The binder covered a surface of a PAS sensor protein from Halobacteriales formed mainly by one helix, acidic at its start and hydrophobic farther along, and by a neighbouring loop that leads into another helix.

Target sequence: MSDTIEVLVVDEDEDVLELTQTFLERASDTLAVETAASGEEALDRVAGVDCVVSDYRMPGMDGMDLFEAVQERRPGVPFLLFSAAVEEETVAAAEEAGVTAFIQKGTGTDHYDEMASIIEEAVADAES

Starting design, a 63-residue minibinder: SRERYYAAFFRFLKAEDRSEEEERARRPVTRAIAKHMLGGETDEGFRRFLEHLRALQEIHAAQ

At the start, binder helix 1 lay against target Leu19, Phe23 and the stretch from Thr107 to Tyr112. Binder helix 2 ran from the acidic patch around target Asp15 toward Phe23. All structures and outcomes described here were computed, by predicting each complex and assessing its interface, and none was measured.

## Mutant 1: I33G

Binder Ile33, in helix 2, rested against target Phe23. Its mutation to glycine was predicted to be highly damaging. The model could not place the mutant reliably, probably because glycine removed a hydrophobic contact and also made the helix less stable.

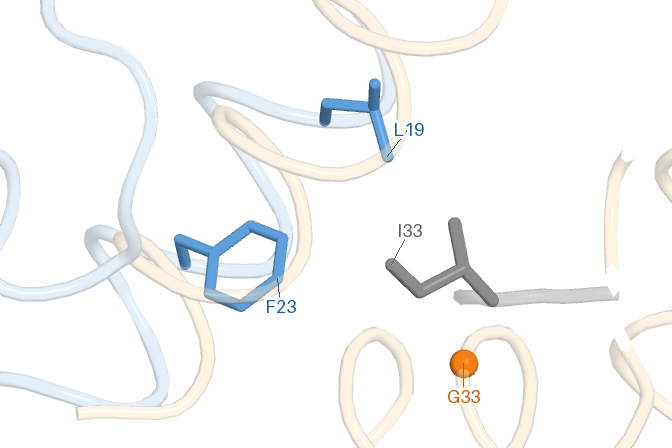
I33G overlaid on the earlier design's pose, with the old side chain in gray, the new residue in orange and target Leu19 and Phe23 in blue. Here and below, any dashes link polar atoms that lie close in one sampled model; the text counts only contacts that most of the models share.

## Mutant 2: F10Y

F10Y added a hydroxyl to binder Phe10, a helix 1 residue surrounded by target Leu19, Phe23, Thr107, Gly108, Thr109 and Tyr112. Predicted binding was greatly reduced, and no dependable complex emerged. Such an enclosed site may have offered the hydroxyl neither room nor a hydrogen-bond partner.

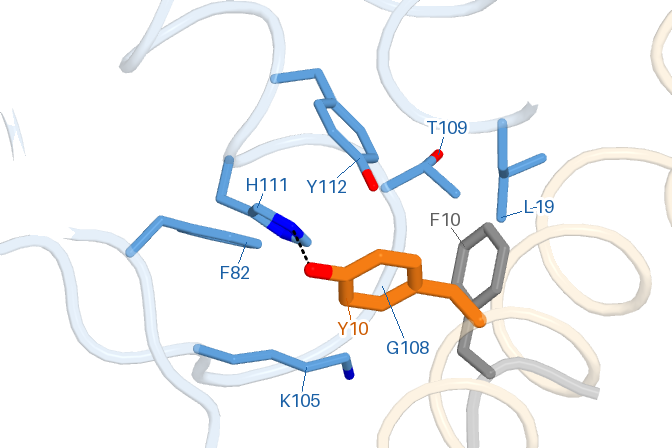
F10Y among target Leu19, Phe82, Lys105, Gly108, Thr109, His111 and Tyr112.

## Mutant 3: M37S

Serine replaced binder Met37, which touched target Phe23 from helix 2. By the model, this mutant was less likely to bind, and its position on the target was uncertain. A short, polar serine presumably could not cover the aromatic ring as methionine had.

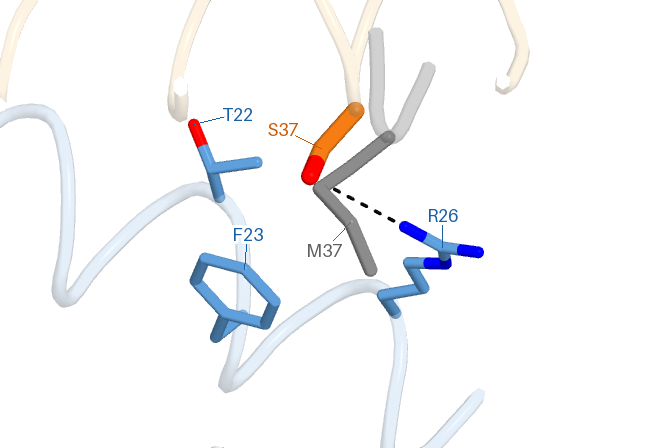
M37S beside target Thr22, Phe23 and Arg26.

## Mutant 4: T30D

Binder Thr30, in helix 2, hydrogen-bonded to target Asp15 and lay against Asp15, Glu18 and Leu19. Aspartate here was predicted to weaken binding severely. No convincing arrangement was found, plausibly because the new negative charge repelled the target's nearby carboxylates.

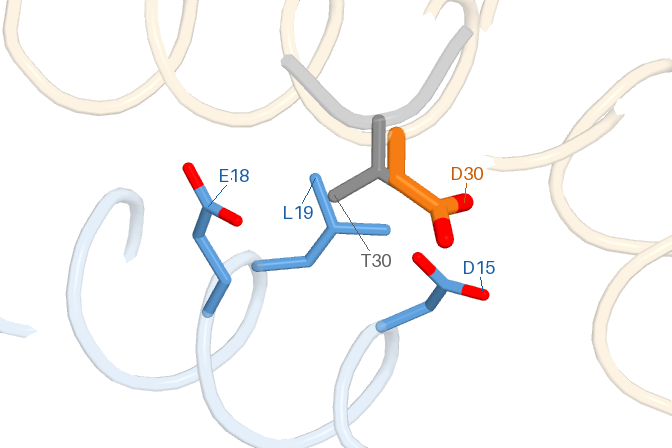
T30D superimposed on the earlier design's pose, with target Asp15, Glu18 and Leu19.

## Mutant 5: F9W

F9W enlarged the ring of binder Phe9, which leaned on target Leu19 from helix 1. The model rated this mutant far less likely to bind and could not dock it with confidence. The indole may have been too large for the space beside the leucine.

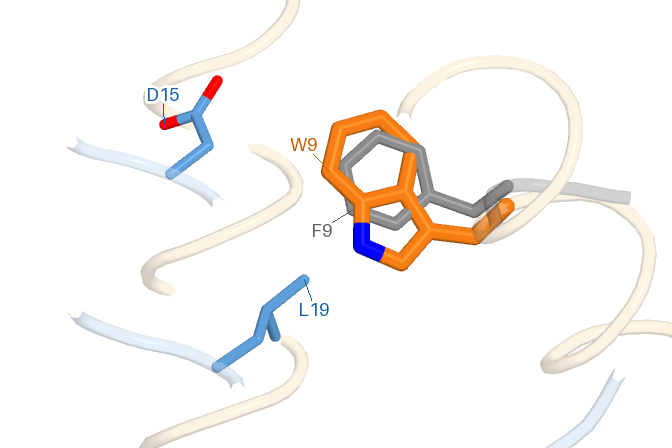
F9W next to target Asp15 and Leu19.

## Mutant 6: E23R

E23R reversed the charge of binder Glu23, a helix 2 residue with no consistent target contact. The mutation was predicted to be helpful and was carried forward. Arg23 made no lasting contact either, and binder Ala34 lost its contact with target Glu18, so direct contacts did not explain the gain. A positive charge may simply have suited the nearby acidic patch better.

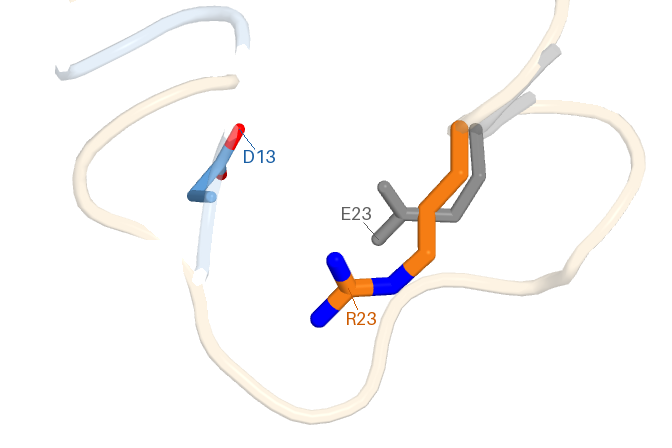
E23R shown with target Asp13.

## Mutant 7: M37Y

In the best design so far, now carrying E23R, binder Met37 touched target Phe23 and Arg26. With tyrosine in its place, predicted binding was reduced. Tyr37 kept both partners and also reached target Thr109, so lost contacts were not the explanation. Flexible methionine perhaps fitted this surface better than a rigid ring with a polar tip.

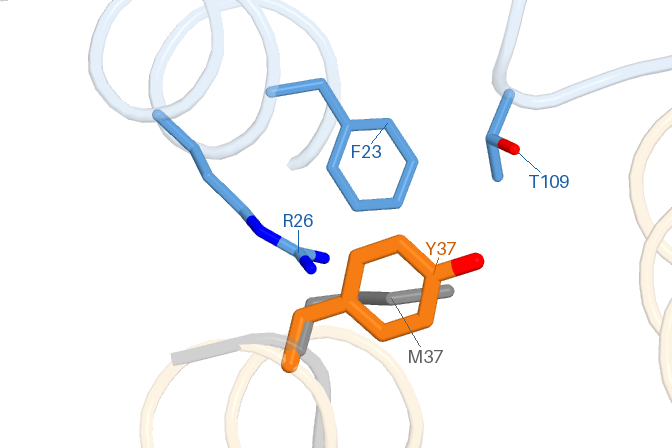
M37Y with target Phe23, Arg26 and Thr109.

## Mutant 8: F9V

Valine replaced the ring of binder Phe9 that lay on target Leu19. The change was predicted to be very harmful, and the model gave no trustworthy placement. Valine was probably too short to fill the space, and its β-branched shape is also less favorable in a helix.

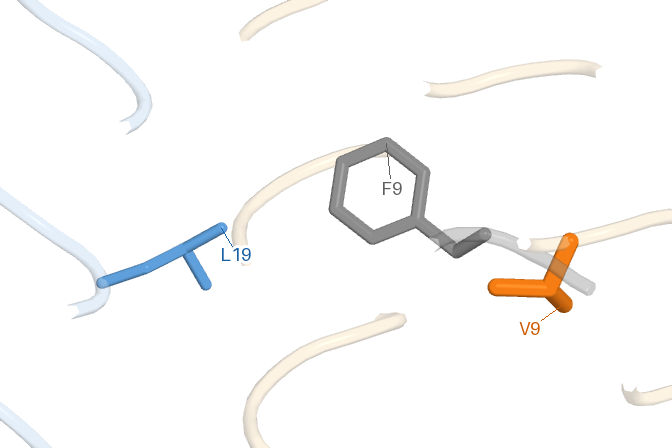
F9V and target Leu19.

## Mutant 9: A7W

Binder Ala7, in helix 1, sat against Thr107 in the target loop. Tryptophan at this position was predicted to weaken binding. Trp7 met target Gly108 instead of Thr107, which suggested that the bulky ring could not settle where the methyl group had been.

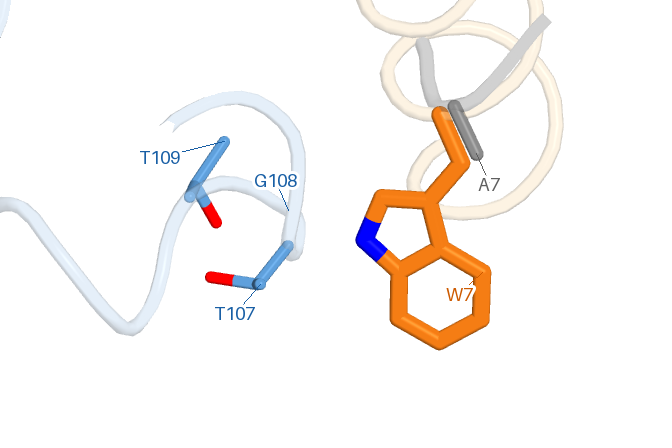
A7W alongside target Thr107, Gly108 and Thr109.

## Mutant 10: A7I

A7I put a branched aliphatic side chain where binder Ala7 met target Thr107. Predicted binding was essentially unchanged, and alanine was retained. Ile7 touched the same threonine and gained no other partner, so its extra carbons apparently fitted but added little.

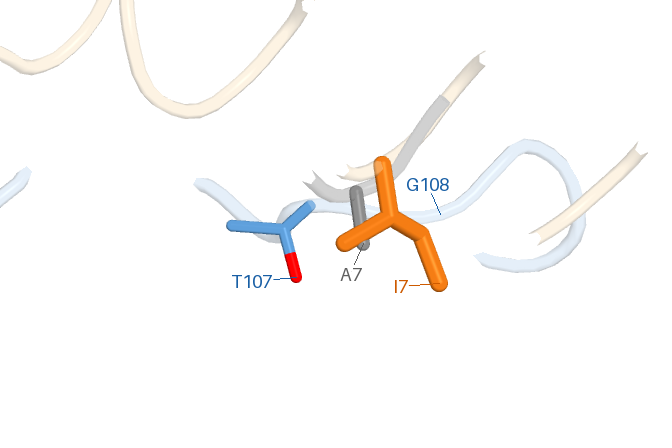
A7I near target Thr107 and Gly108.

## Mutant 11: A34I

Binder Ala34, in helix 2, touched target Thr22 in the best design so far. Isoleucine here was predicted to strengthen binding, and the mutation was kept. Ile34 lay against target Glu18 and Leu19. Elsewhere, binder Ala7 eased away from target Thr107, and target Arg26 lost its contact with binder Met37 and its salt bridge with binder Glu41. Burying more nonpolar surface on the target helix likely outweighed these losses.

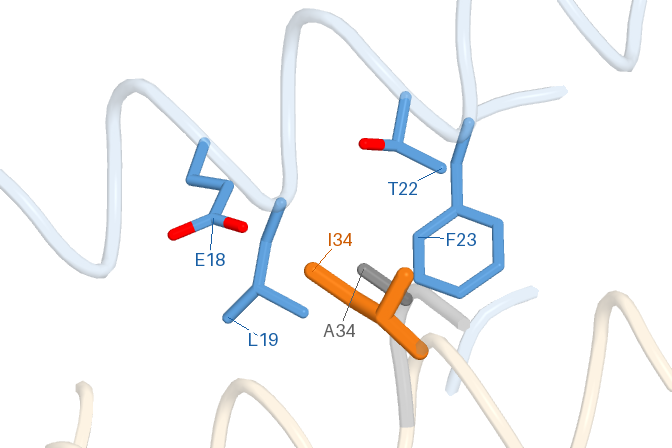
A34I facing target Glu18, Leu19, Thr22 and Phe23.

## Mutant 12: F9M

In E23R/A34I, methionine replaced binder Phe9, still the partner of target Leu19. Predicted binding was sharply reduced. Met9 only grazed the leucine, and the interface rearranged. Binder Phe10 picked up target Leu19 and Phe23, and binder Ile33 picked up Leu19, while binder Ile34, Met37 and Leu38 lost target Leu19, Thr109 and Thr22, respectively. Hydrophobicity alone seemed insufficient without the shape of the phenyl ring.

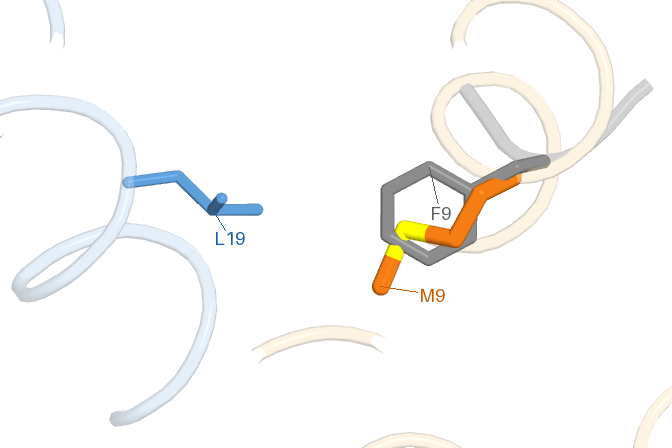
F9M beside target Leu19.

## Mutant 13: E41F

Binder Glu41, in the loop after helix 2, no longer had a stable partner on the target. Its mutation to phenylalanine was predicted to be strongly damaging. Phe41 and binder Met37 both contacted target Arg26, and binder Lys14 reached target Thr107, but binder Met37 and Leu38 parted from target Thr109 and Thr22, respectively. The ring may have shifted the end of helix 2, while also removing a favorable negative charge near the arginine.

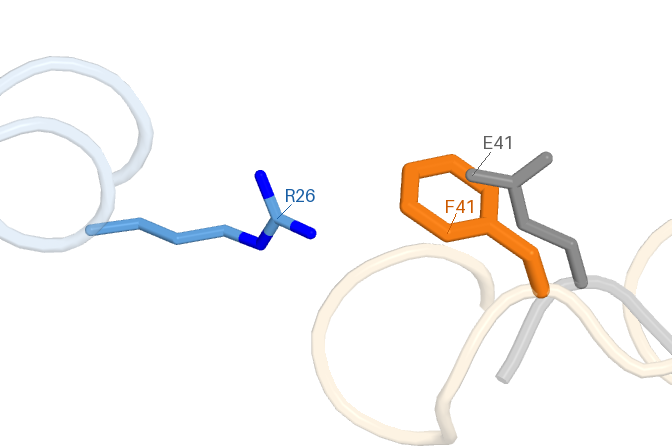
E41F with target Arg26.

## Mutant 14: A7Y

Tyrosine replaced binder Ala7, which by now only brushed target Thr107. This mutant was less likely to bind, by the model. Tyr7 made fuller contact with Thr107, and binder Glu41 regained its salt bridge with target Arg26, so the contacts did not account for the decline. As with tryptophan, an aromatic ring may have been too bulky beside the target loop.

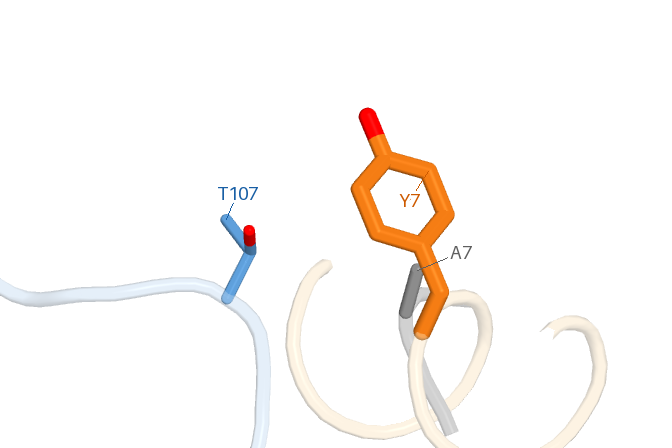
A7Y next to target Thr107.

## Mutant 15: R27K

Binder Arg27, in helix 2, lay along target Glu14 and formed salt bridges with Glu14, Asp15 and Glu18. R27K preserved its positive charge. The mutation was predicted to weaken binding greatly. Lys27 paired only with Glu14, and binder Met37 lost target Thr109. Arginine's broad guanidinium group could probably span the acidic cluster in a way that lysine's amine could not.

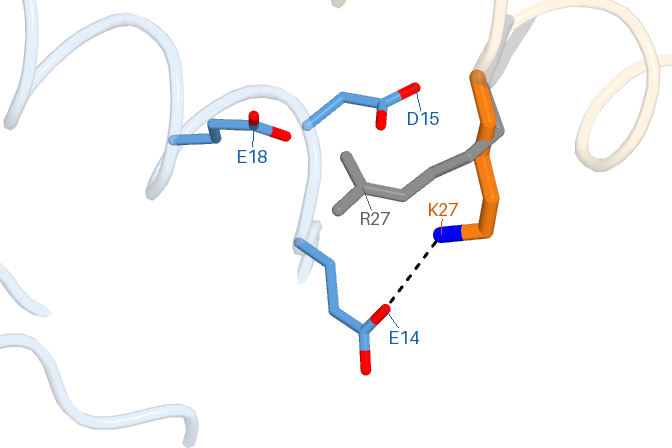
R27K among target Glu14, Asp15 and Glu18.

## Mutant 16: I33F

Phenylalanine replaced binder Ile33, which at this stage made only glancing contact with target Leu19. The mutation was predicted to be advantageous and joined E23R/A34I in the best design so far. Phe33 reached target Leu19, Phe23 and Thr109. Binder Phe10 and Met37 gave up their contacts with that threonine, and binder Lys14 gained one with target Ala84. The larger side chain likely filled the space between the target helices, consistent with the predicted cost of glycine here.

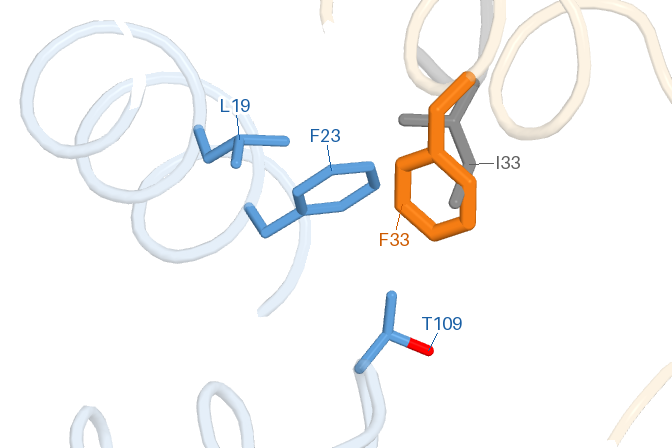
I33F with target Leu19, Phe23 and Thr109.

## Mutant 17: T30K

T30K introduced a positive charge where binder Thr30 hydrogen-bonded to target Asp15 and touched Asp15 and Leu19. The model judged the mutant much less likely to bind and found no well-defined complex. Although its charge complemented the acidic patch, lysine was probably too long for this close-fitting position.

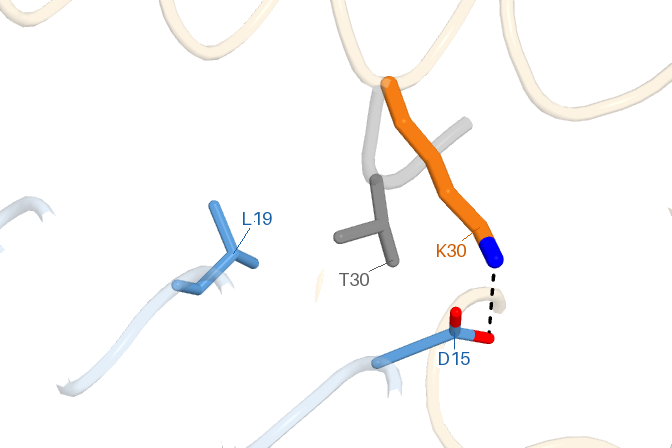
T30K near target Asp15 and Leu19.

## Mutant 18: T30I

Isoleucine kept the β-branching of binder Thr30, which sat against target Asp15 and Leu19, and replaced the hydroxyl bonded to Asp15 with hydrocarbon. This was predicted to be highly harmful. Ile30 touched only Asp15, with no hydrogen bond. Binder Arg26 lost its packing and salt bridge with target Asp15, and binder Arg27 no longer lay along target Glu14. Threonine's small size and hydroxyl thus appeared to help seat the neighbouring arginines.

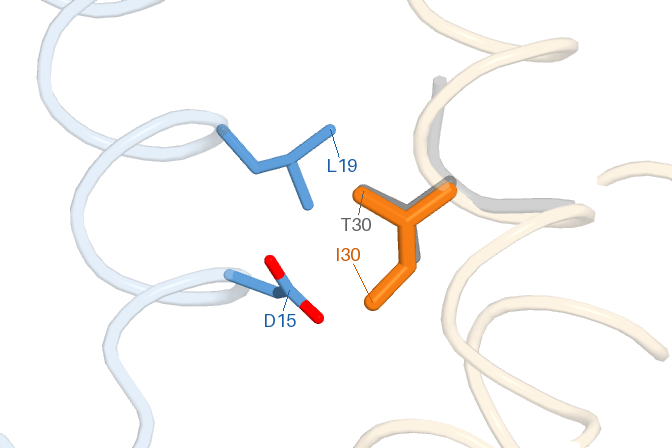
T30I beside target Asp15 and Leu19.

## Mutant 19: F9R

Arginine replaced binder Phe9 at its contact with target Leu19. Predicted binding was drastically reduced, and the binding mode was left unresolved. A charged group was presumably costly to bury against leucine, at a site where no other tested side chain had matched the phenyl ring.

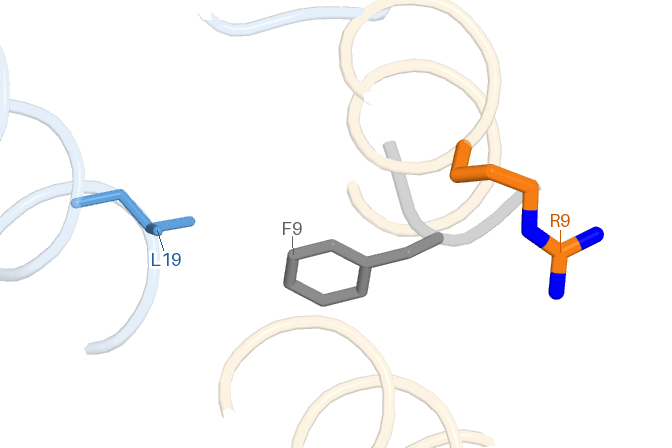
F9R laid over the earlier design's pose, with target Leu19.

## The best design and the target's preferences

The highest-ranked design was E23R/A34I/I33F. Its predicted binding was much improved over the start, and its interface was modelled with confidence.

Final sequence: SRERYYAAFFRFLKAEDRSEEERRARRPVTRAFIKHMLGGETDEGFRRFLEHLRALQEIHAAQ

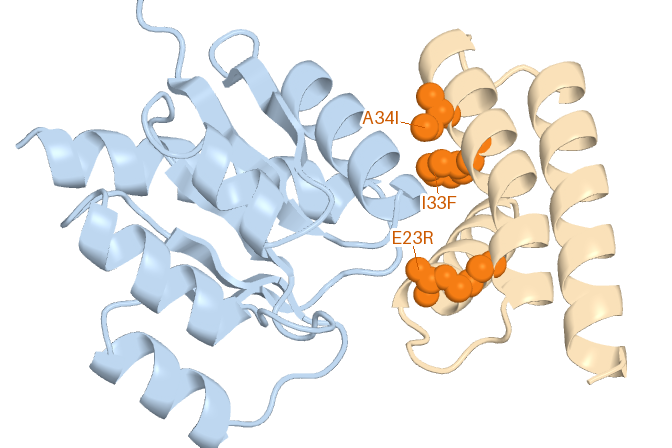
The whole final complex, with the target in pale blue, the binder in pale orange and the side chains of E23R/A34I/I33F as orange spheres.

The predictions favored a closely fitted hydrophobic core over target Leu19 and Phe23. On binder helix 2, this meant phenylalanine at 33, isoleucine at 34 and flexible methionine at 37. On helix 1, it meant phenylalanine at 9, against target Leu19, and at 10, against target Thr107, Gly108 and Tyr112. Binder Leu13 and Leu38 extended this surface but were not varied.

At the acidic patch, the predictions favored a small hydrogen-bonding threonine at binder position 30 and arginines at 27 and 23. In the final model, binder Arg23 formed a salt bridge with target Asp13, and the untested binder Arg26 and Arg31 also paired with the patch.

The predictions argued against replacing binder Phe9 or Thr30, adding a hydroxyl to Phe10, shrinking positions 33 or 37, and exchanging Arg27 for lysine. They also disfavored aromatic rings at binder positions 37 and 41, and at 7, where alanine or isoleucine sufficed.